Biochemist: One arginine stands out at this site, with light-chain loops gathered around it in the starting model. It belongs to our target, a Streptomyces helix-turn-helix transcriptional regulator.

Target: MTVRLQRKIRRITNTLDLANRPVTAQDLQRVTCYGPATIYPALHRLLAAGWIELVGGPRGVAAYELTARGRAAAGLDRPDVRSTS

Starting antibody Fv: VH: QVQLVQSGSEVKKPGASVTVSCKASGYTFTGSLIHWVRQAPGQGLEWIGWITSYDGFKNYGQKFEDRVSMTRETSISTAYMELRSLRSDDTAVYYCLTQRGSGGRYFRYWGQGTLVTVSS VL: DIQMTQSPSTLSASVGDRVTITCRASQTVYSSLAWYQQKPGKAPNILIYKASNLQNGVPARFSGGGSGTEFTLTISGLQPDDFATYYCQQYDPPPYTFGQGTKVEIK

The two are predicted to dock like this:
């Protein structure tokens, strides 16, 4: 996996983590400013690795969440990394 | 209620191909993954692969990658699995399955199964 | 690939017994583990998802436990309808893999 692809994956996984709810491919495009030619291959790679799961959104629109494996792989499972009381 | 209805049983000769269909009803088809699993007589369950209903992205088990093709037709809520170059050890009941709801990829809704018999 | 190993392969028990089936994963699957019951000639039915969540409509005598690499299915007060084959399955990373099965037989 290239350094450029690794950075794109990081930005997408961070976006999914911060949302803390299912996120559609269109919402990922809007927030990351990546086009569909970047977003869809990244989602497919993350699905195949088990880092995200597909969930049903309103009216059956596909949406995505990080899995526990995805949070661990991306270094996002540490509760105090950013959050402070 | 969610139903997955599969095509009828098949008898094939070695070297042939088989296509099993799986028609979904009772939920919005495009918001799911369809998985295919098989079970040889008297044996356990083996995952073949999945296809995303909304855009047709496939993830096949390595054992099957050279011989399997999964497709779907969203307008009729139907998934298809083709297995090529059949051998006698492909004799099994083939299941489609899907899940609904958030929180996991556990298999909740199963088709009734399709027996494929491969014999000389 | 994550290997799933069930034990025992066969279990003889009587109505009213408490039985426990164990499932081990070759690496962590976190809590992405399901348990299924299968009777001859029928598709499997899900019992437990996310390691411990009882599927709606499944009797309360079934319970699941564990996380990571070690999981259990417990039947408290075995009933005649419970003589079947049980499978665990991880659904964390593809390829999804099943245990080899545990047949629960009448003693």
């Amino acid at each position: 996996m290239t350094v450029r692809l690794q950075r794109k994956i990081r930005r997408i996984t961070n976006t999914l983590d911060l949302a803390n709810r299912p996120v559609t491919a269109q919402d990922l495009q809007r927030v990351t400013c990546y086009g569909p030619a970047t977003i869809y291959p990244a989602l497919h790679r993350l699905l195949a690795a088990g880092w995200i799961e597909l969930v049903g959104g309103p009216r059956g629109v596909a949406a995505y969440e990080l899995t526990a494996r995805g949070r661990a792989a991306a270094g996002l499972d540490r509760p105090d990394v950013r959050s402070t009381s | 209620q969610v139903q997955l209805v599969q095509s009828g049983s098949e008898v094939k000769k070695p070297g042939a191909s088989v296509t099993v269909s799986c028609k979904a009803s009772g939920y919005t088809f495009t918001g799911s993954l369809i998985h295919w699993v098989r079970q040889a007589p008297g044996q356990g369950l083996e995952w073949i692969g999945w296809i995303t209903s909304y855009d047709g992205f496939k993830n096949y088990g390595q054992k099957f990658e050279d011989r399997v093709s999964m497709t779907r037709e969203t307008s009729i809520s139907t998934a298809y699995m083709e297995l090529r170059s059949l051998r006698s050890d492909d004799t099994a009941v083939y299941y489609c399955l899907t899940q609904r709801g958030s929180g996991g990829r556990y298999f909740r809704y199963w088709g009734q199964g399709t027996l494929v018999t491969v014999s000389s | 690939d994550i290997q799933m190993t069930q034990s025992p392969s066969t279990l003889s028990a009587s109505v009213g017994d408490r039985v426990t089936i164990t499932c081990r994963a070759s690496q962590t699957v976190y809590s992405s583990l399901a348990w299924y019951q299968q009777k001859p000639g029928k598709a499997p039915n899900i019992l437990i998802y996310k390691a411990s969540n009882l599927q709606n409509g499944v009797p309360a005598r079934f319970s699941g436990g564990g996380s990571g690499t070690e999981f259990t299915l417990t039947i408290s007060g075995l009933q005649p309808d419970d003589f079947a084959t049980y499978y665990c399955q991880q659904y964390d990373p593809p390829p999804y893999t099943f245990g080899q099965g545990t047949k629960v037989e009448i003693k």

Numbering is sequential along each chain. How are edits judged?

Structural biologist: Every effect rests on a model's rating of a predicted interface, so structures and outcomes are computed, not measured. Each trial is compared with the baseline, the best design so far. Your arginine is target R69.

Biochemist: What do heavy-chain N59A and G104N do?

Structural biologist: N59 grazes target A48, and G104 grazes target E53. Predicted affinity decreases sharply, with no reliable pose. Such faint contacts don't explain the loss.

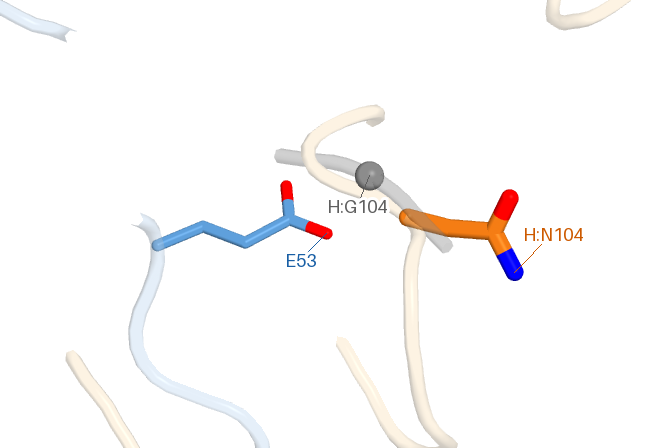
Heavy-chain G104N beside target E53, with the old residue gray, the new orange and the target blue. The close-ups each come from a single predicted structure, whose polar contacts are dashed; the text follows the consensus of the predictions, so the two can differ.

Biochemist: And heavy-chain T30S with light-chain Y30V?

Structural biologist: T30 brushes target G60, while Y30 rests against target A68 and R69. The calculation strongly disfavors the pair and cannot place the antibody confidently. Valine may cover that helix less well than an aromatic ring, though neither edit is isolated.

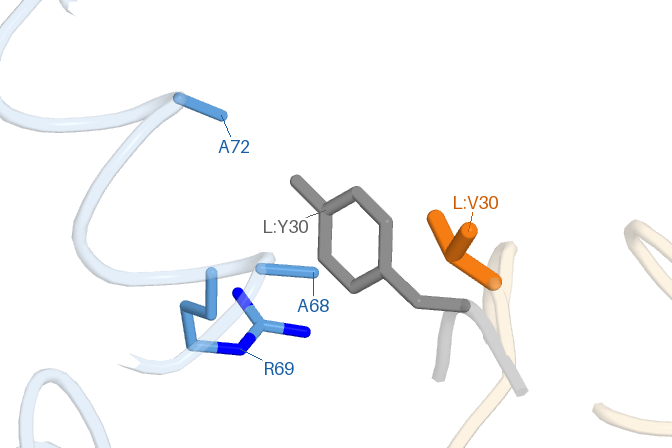
Light-chain Y30V, overlaid near target A68, R69 and A72.

Biochemist: What about heavy-chain L33M alone?

Structural biologist: This CDR-H1 leucine has no steady target contact. Predicted affinity increases, so M33 enters the baseline. It reaches target L54, perhaps because methionine is longer and more flexible. Meanwhile, heavy-chain Y54 leaves target L54, A62 and Y64 for Y40.

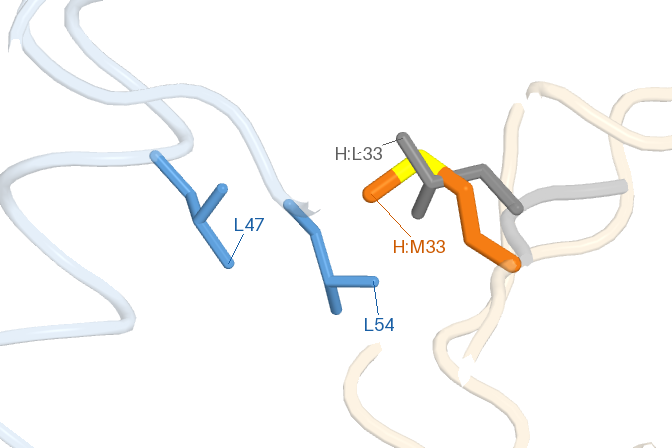
Heavy-chain L33M with target L47 and L54.

Biochemist: How does heavy-chain D55S fare?

Structural biologist: D55, in CDR-H2, hydrogen-bonds to target H44. Predicted affinity is about the same, and the baseline stays. Serine keeps that bond and touches target Y40, suggesting the bond needs no negative charge.

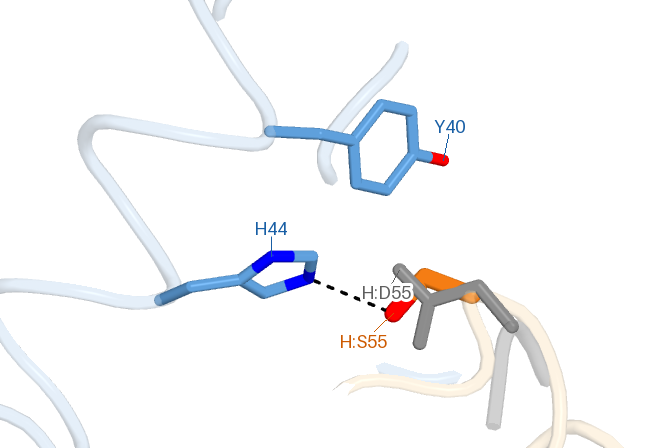
Heavy-chain D55S with target Y40 and H44.

Biochemist: And light-chain P94S?

Structural biologist: This CDR-L3 proline sits against target A48. The edit is strongly disfavored by the calculation, leaving no dependable pose. Proline probably both shapes the loop and offers alanine a nonpolar surface, which flexible, polar serine does poorly.

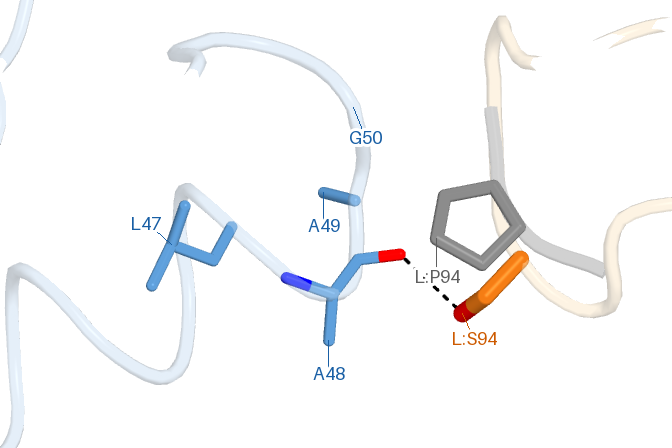
Light-chain P94S with target L47, A48, A49 and G50.

Biochemist: What happens with heavy-chain Y54H and G101R?

Structural biologist: Y54 lies against target Y40, and G101 in CDR-H3 skims target V55 and G56. Predicted affinity decreases greatly, so the baseline holds. Without a trustworthy pose, I can't assign the loss to either edit.

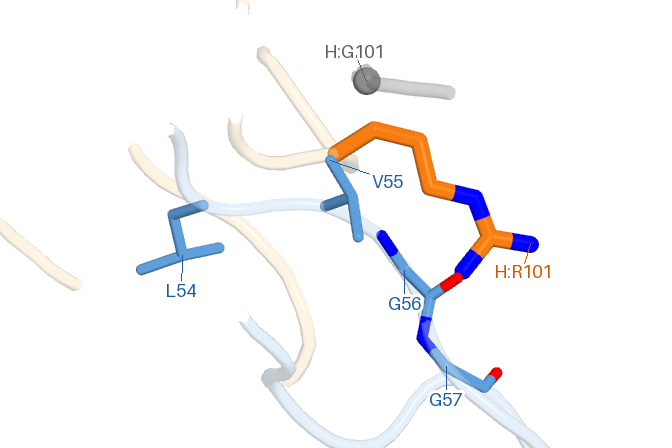
Heavy-chain G101R, overlaid near target L54, V55, G56 and G57.

Biochemist: Take heavy-chain G31P and S32R with light-chain T28M and Y30T.

Structural biologist: Heavy-chain G31 lightly touches the target strands around G56 and G60, and S32 brushes target L54. Light-chain T28 has a backbone hydrogen bond to target R69, and Y30 covers target A68 and R69. The calculation heavily disfavors this set and gives no reliable pose. Crowding at the strands or lost packing around target R69 could each be responsible.

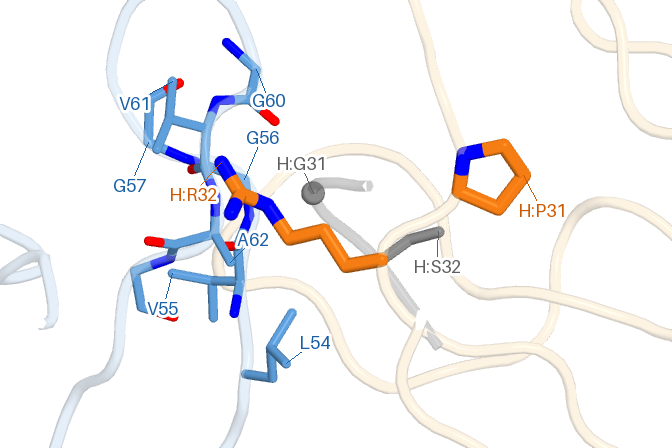
Heavy-chain G31P and S32R, overlaid near target L54 to G57 and G60 to A63.

Biochemist: What of heavy-chain Y54H, K58T, R100Y and S102T?

Structural biologist: Only Y54 has a steady partner, target Y40. The combination is favored by the calculation and becomes the baseline. H54 meets target A62 and hydrogen-bonds to target Y64, while the other edited residues make no steady contact. Heavy-chain T52, F57 and R105 gain packing against target L54, L47 and E53, respectively. The smaller polar ring may let CDR-H2 settle differently, but credit belongs to the set.

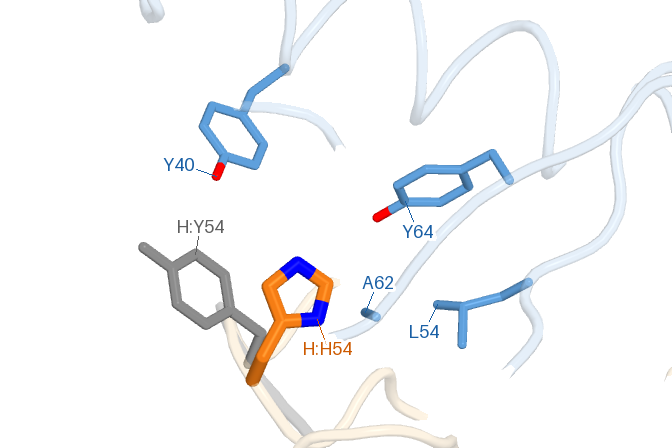
Heavy-chain Y54H with target Y40, L54, A62 and Y64.

Biochemist: And heavy-chain G101R with R108F?

Structural biologist: Neither old residue steadily touches the target in this baseline. Predicted affinity increases, and both edits carry forward. R101 forms salt bridges with target E53 and E65, lies along target V55, and makes a backbone-to-backbone hydrogen bond with target G56. F108 has no steady contact. Heavy-chain R105 gives up target E53, while heavy-chain Y106 gains a hydrogen bond to it.

Charge pairing plausibly helps, though R101 isn't isolated. This design contains both Y54H and G101R, the pair disfavored earlier, so their effect apparently depends on the surrounding sequence.

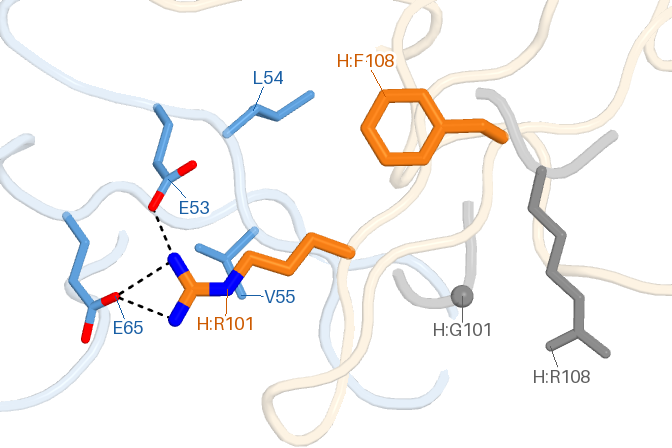
Heavy-chain G101R and R108F, overlaid with target E53, L54, V55 and E65.

Biochemist: How about heavy-chain T52S with light-chain Y30T, K50R and D92P?

Structural biologist: T52 grazes target L47, and K50 has no steady partner. Y30 and D92 both press against target R69, with D92 forming a salt bridge. There is a large decrease in predicted affinity, and the pose is uncertain. Stripping that arginine of both ring and countercharge is a likely cause, although the other edits may contribute.

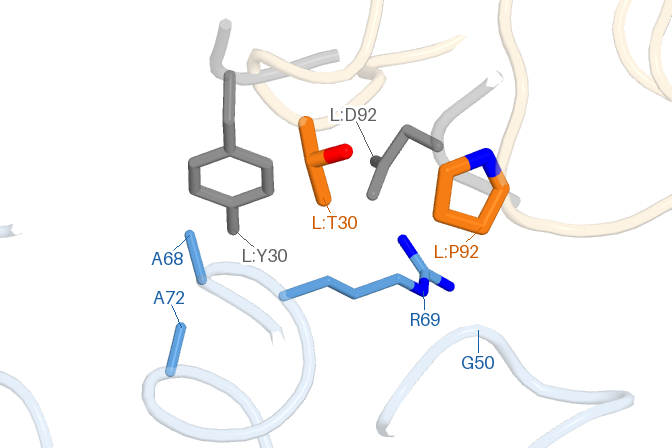
Light-chain Y30T and D92P with target G50, A68, R69 and A72.

Biochemist: What do heavy-chain G31A and S53A give?

Structural biologist: G31 skims target L54, V55, G56 and G60, while S53 lacks steady contact. The calculation is indifferent, so neither is kept. A31 still touches only lightly, and A53 finds no partner. Heavy-chain T52 and H54 gain packing against target L54, perhaps offset by heavy-chain T30 losing its hydrogen bond to target G60.

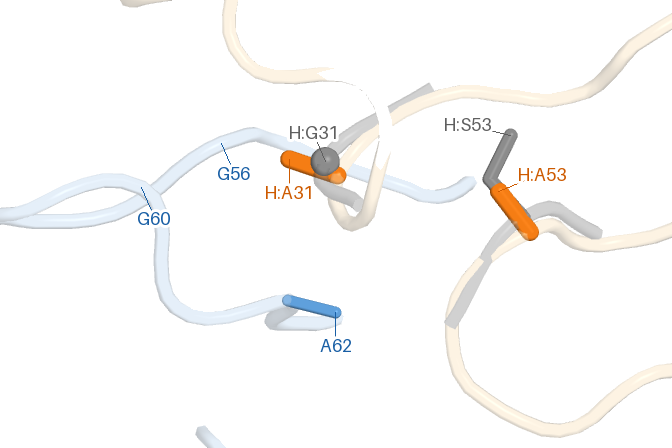
Heavy-chain G31A and S53A with target G56, G60 and A62.

Biochemist: And heavy-chain G31A with F57W?

Structural biologist: G31 has those same light contacts, and F57 leans on target H44 and A48. Predicted affinity is essentially unchanged, and the baseline stands. A31 now meets target G60, and W57 adds target L47. There seems to be room for a larger ring, without evident benefit.

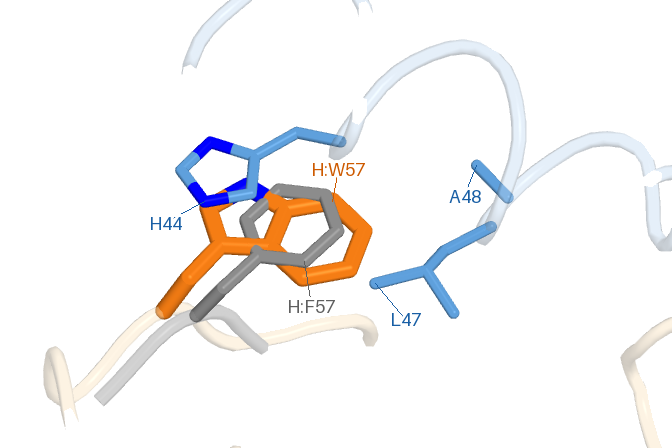
Heavy-chain F57W with target H44, L47 and A48.

Biochemist: What follows from heavy-chain H54F and D55W?

Structural biologist: H54 touches target A62 and hydrogen-bonds to target Y64, while D55 bonds to target H44. Predicted affinity stays about level, so neither edit is adopted. F54 covers target G60, V61 and A62, and W55 meets target Y40. Heavy-chain F57 gains target Y40 and L43, and the heavy-chain T58 backbone bonds to target H44. New packing may simply compensate for the lost side-chain hydrogen bonds.

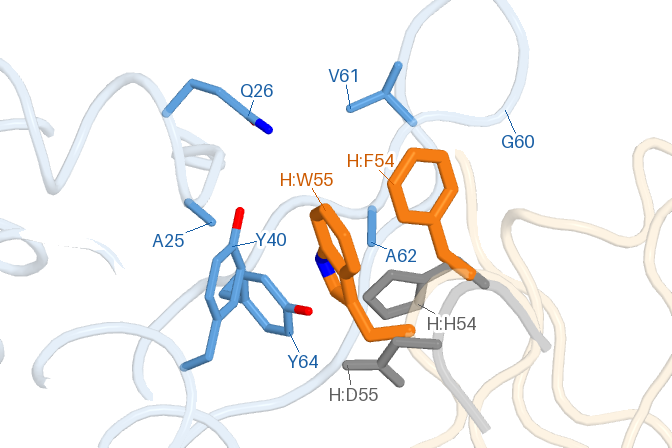
Heavy-chain H54F and D55W with target Y40, G60, V61, A62 and Y64.

Biochemist: And heavy-chain S53A with D55E?

Structural biologist: S53 has no steady contact, and D55 bonds to target H44. The calculation favors this pair, which joins the baseline. E55 lies against target Y40 and takes over the hydrogen bond to target Y64 from heavy-chain H54. A53 has no steady partner, and heavy-chain M33 loses target L54. Heavy-chain F57 and T58 gain the same contacts as in the previous trial, so those alone seem insufficient. Glutamate's longer polar reach may matter, but A53 could contribute.

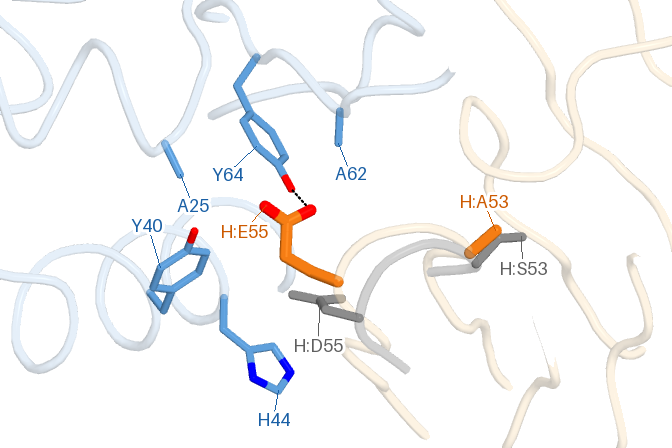
Heavy-chain D55E and S53A with target Y40, H44, A62 and Y64.

Biochemist: What does heavy-chain S32V do?

Structural biologist: S32 just brushes target L54. Predicted affinity hardly moves, and serine stays. Valine rests against target G57 and P58, and heavy-chain T30 hydrogen-bonds to their backbones. Engaging that turn apparently adds little.

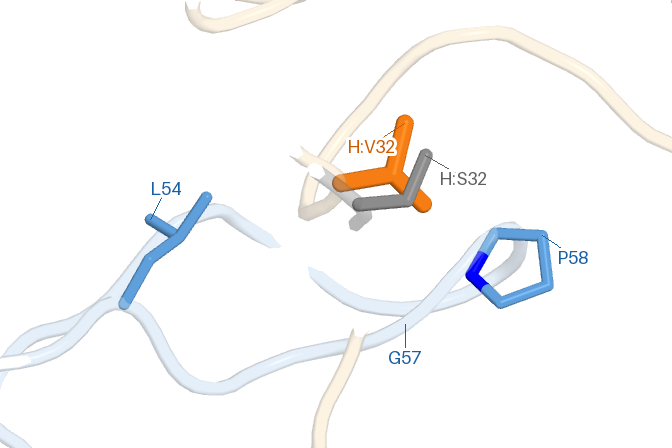
Heavy-chain S32V with target L54, G57 and P58.

Biochemist: Which design comes out best overall?

Structural biologist: The one carrying heavy-chain L33M, S53A, Y54H, D55E, K58T, R100Y, G101R, S102T and R108F, with its light chain unchanged. Its predicted affinity is far above the start's, and its interface is confidently modelled.

Final design: VH: QVQLVQSGSEVKKPGASVTVSCKASGYTFTGSMIHWVRQAPGQGLEWIGWITAHEGFTNYGQKFEDRVSMTRETSISTAYMELRSLRSDDTAVYYCLTQYRTGGRYFFYWGQGTLVTVSS VL: DIQMTQSPSTLSASVGDRVTITCRASQTVYSSLAWYQQKPGKAPNILIYKASNLQNGVPARFSGGGSGTEFTLTISGLQPDDFATYYCQQYDPPPYTFGQGTKVEIK

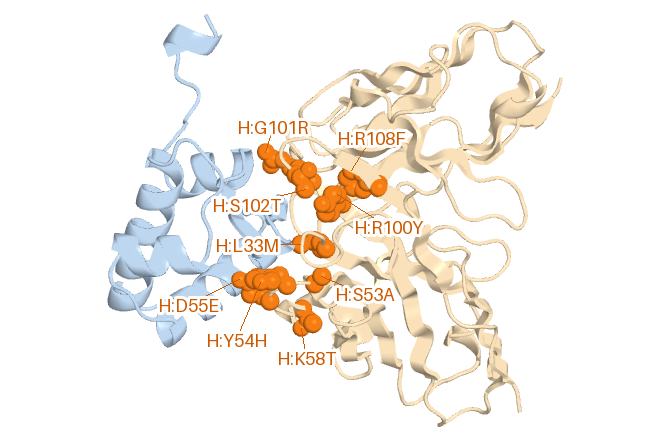
The final complex, with the target pale blue, the binder pale orange and side chains that differ from the start as orange spheres.

Biochemist: So what does this target want from a binder?

Structural biologist: The predictions favor surrounding target R69 with a ring and an acid, light-chain Y30 and D92, and keeping light-chain P94 against target A48. Along the target helix from Y40 to L47, they favor nonpolar packing from heavy-chain M33, W50 and F57. At the target strands, they favor a long positive side chain, heavy-chain R101, for target E53 and E65, a ring at heavy-chain position 54 for target A62, and a hydrogen-bond partner such as heavy-chain E55 for target Y64.

They argue against serine at light-chain position 94 and against shrinking light-chain Y30, though the latter evidence comes only from combined edits. Extra bulk at heavy-chain positions 31, 32 and 57 can add contacts without increasing predicted affinity.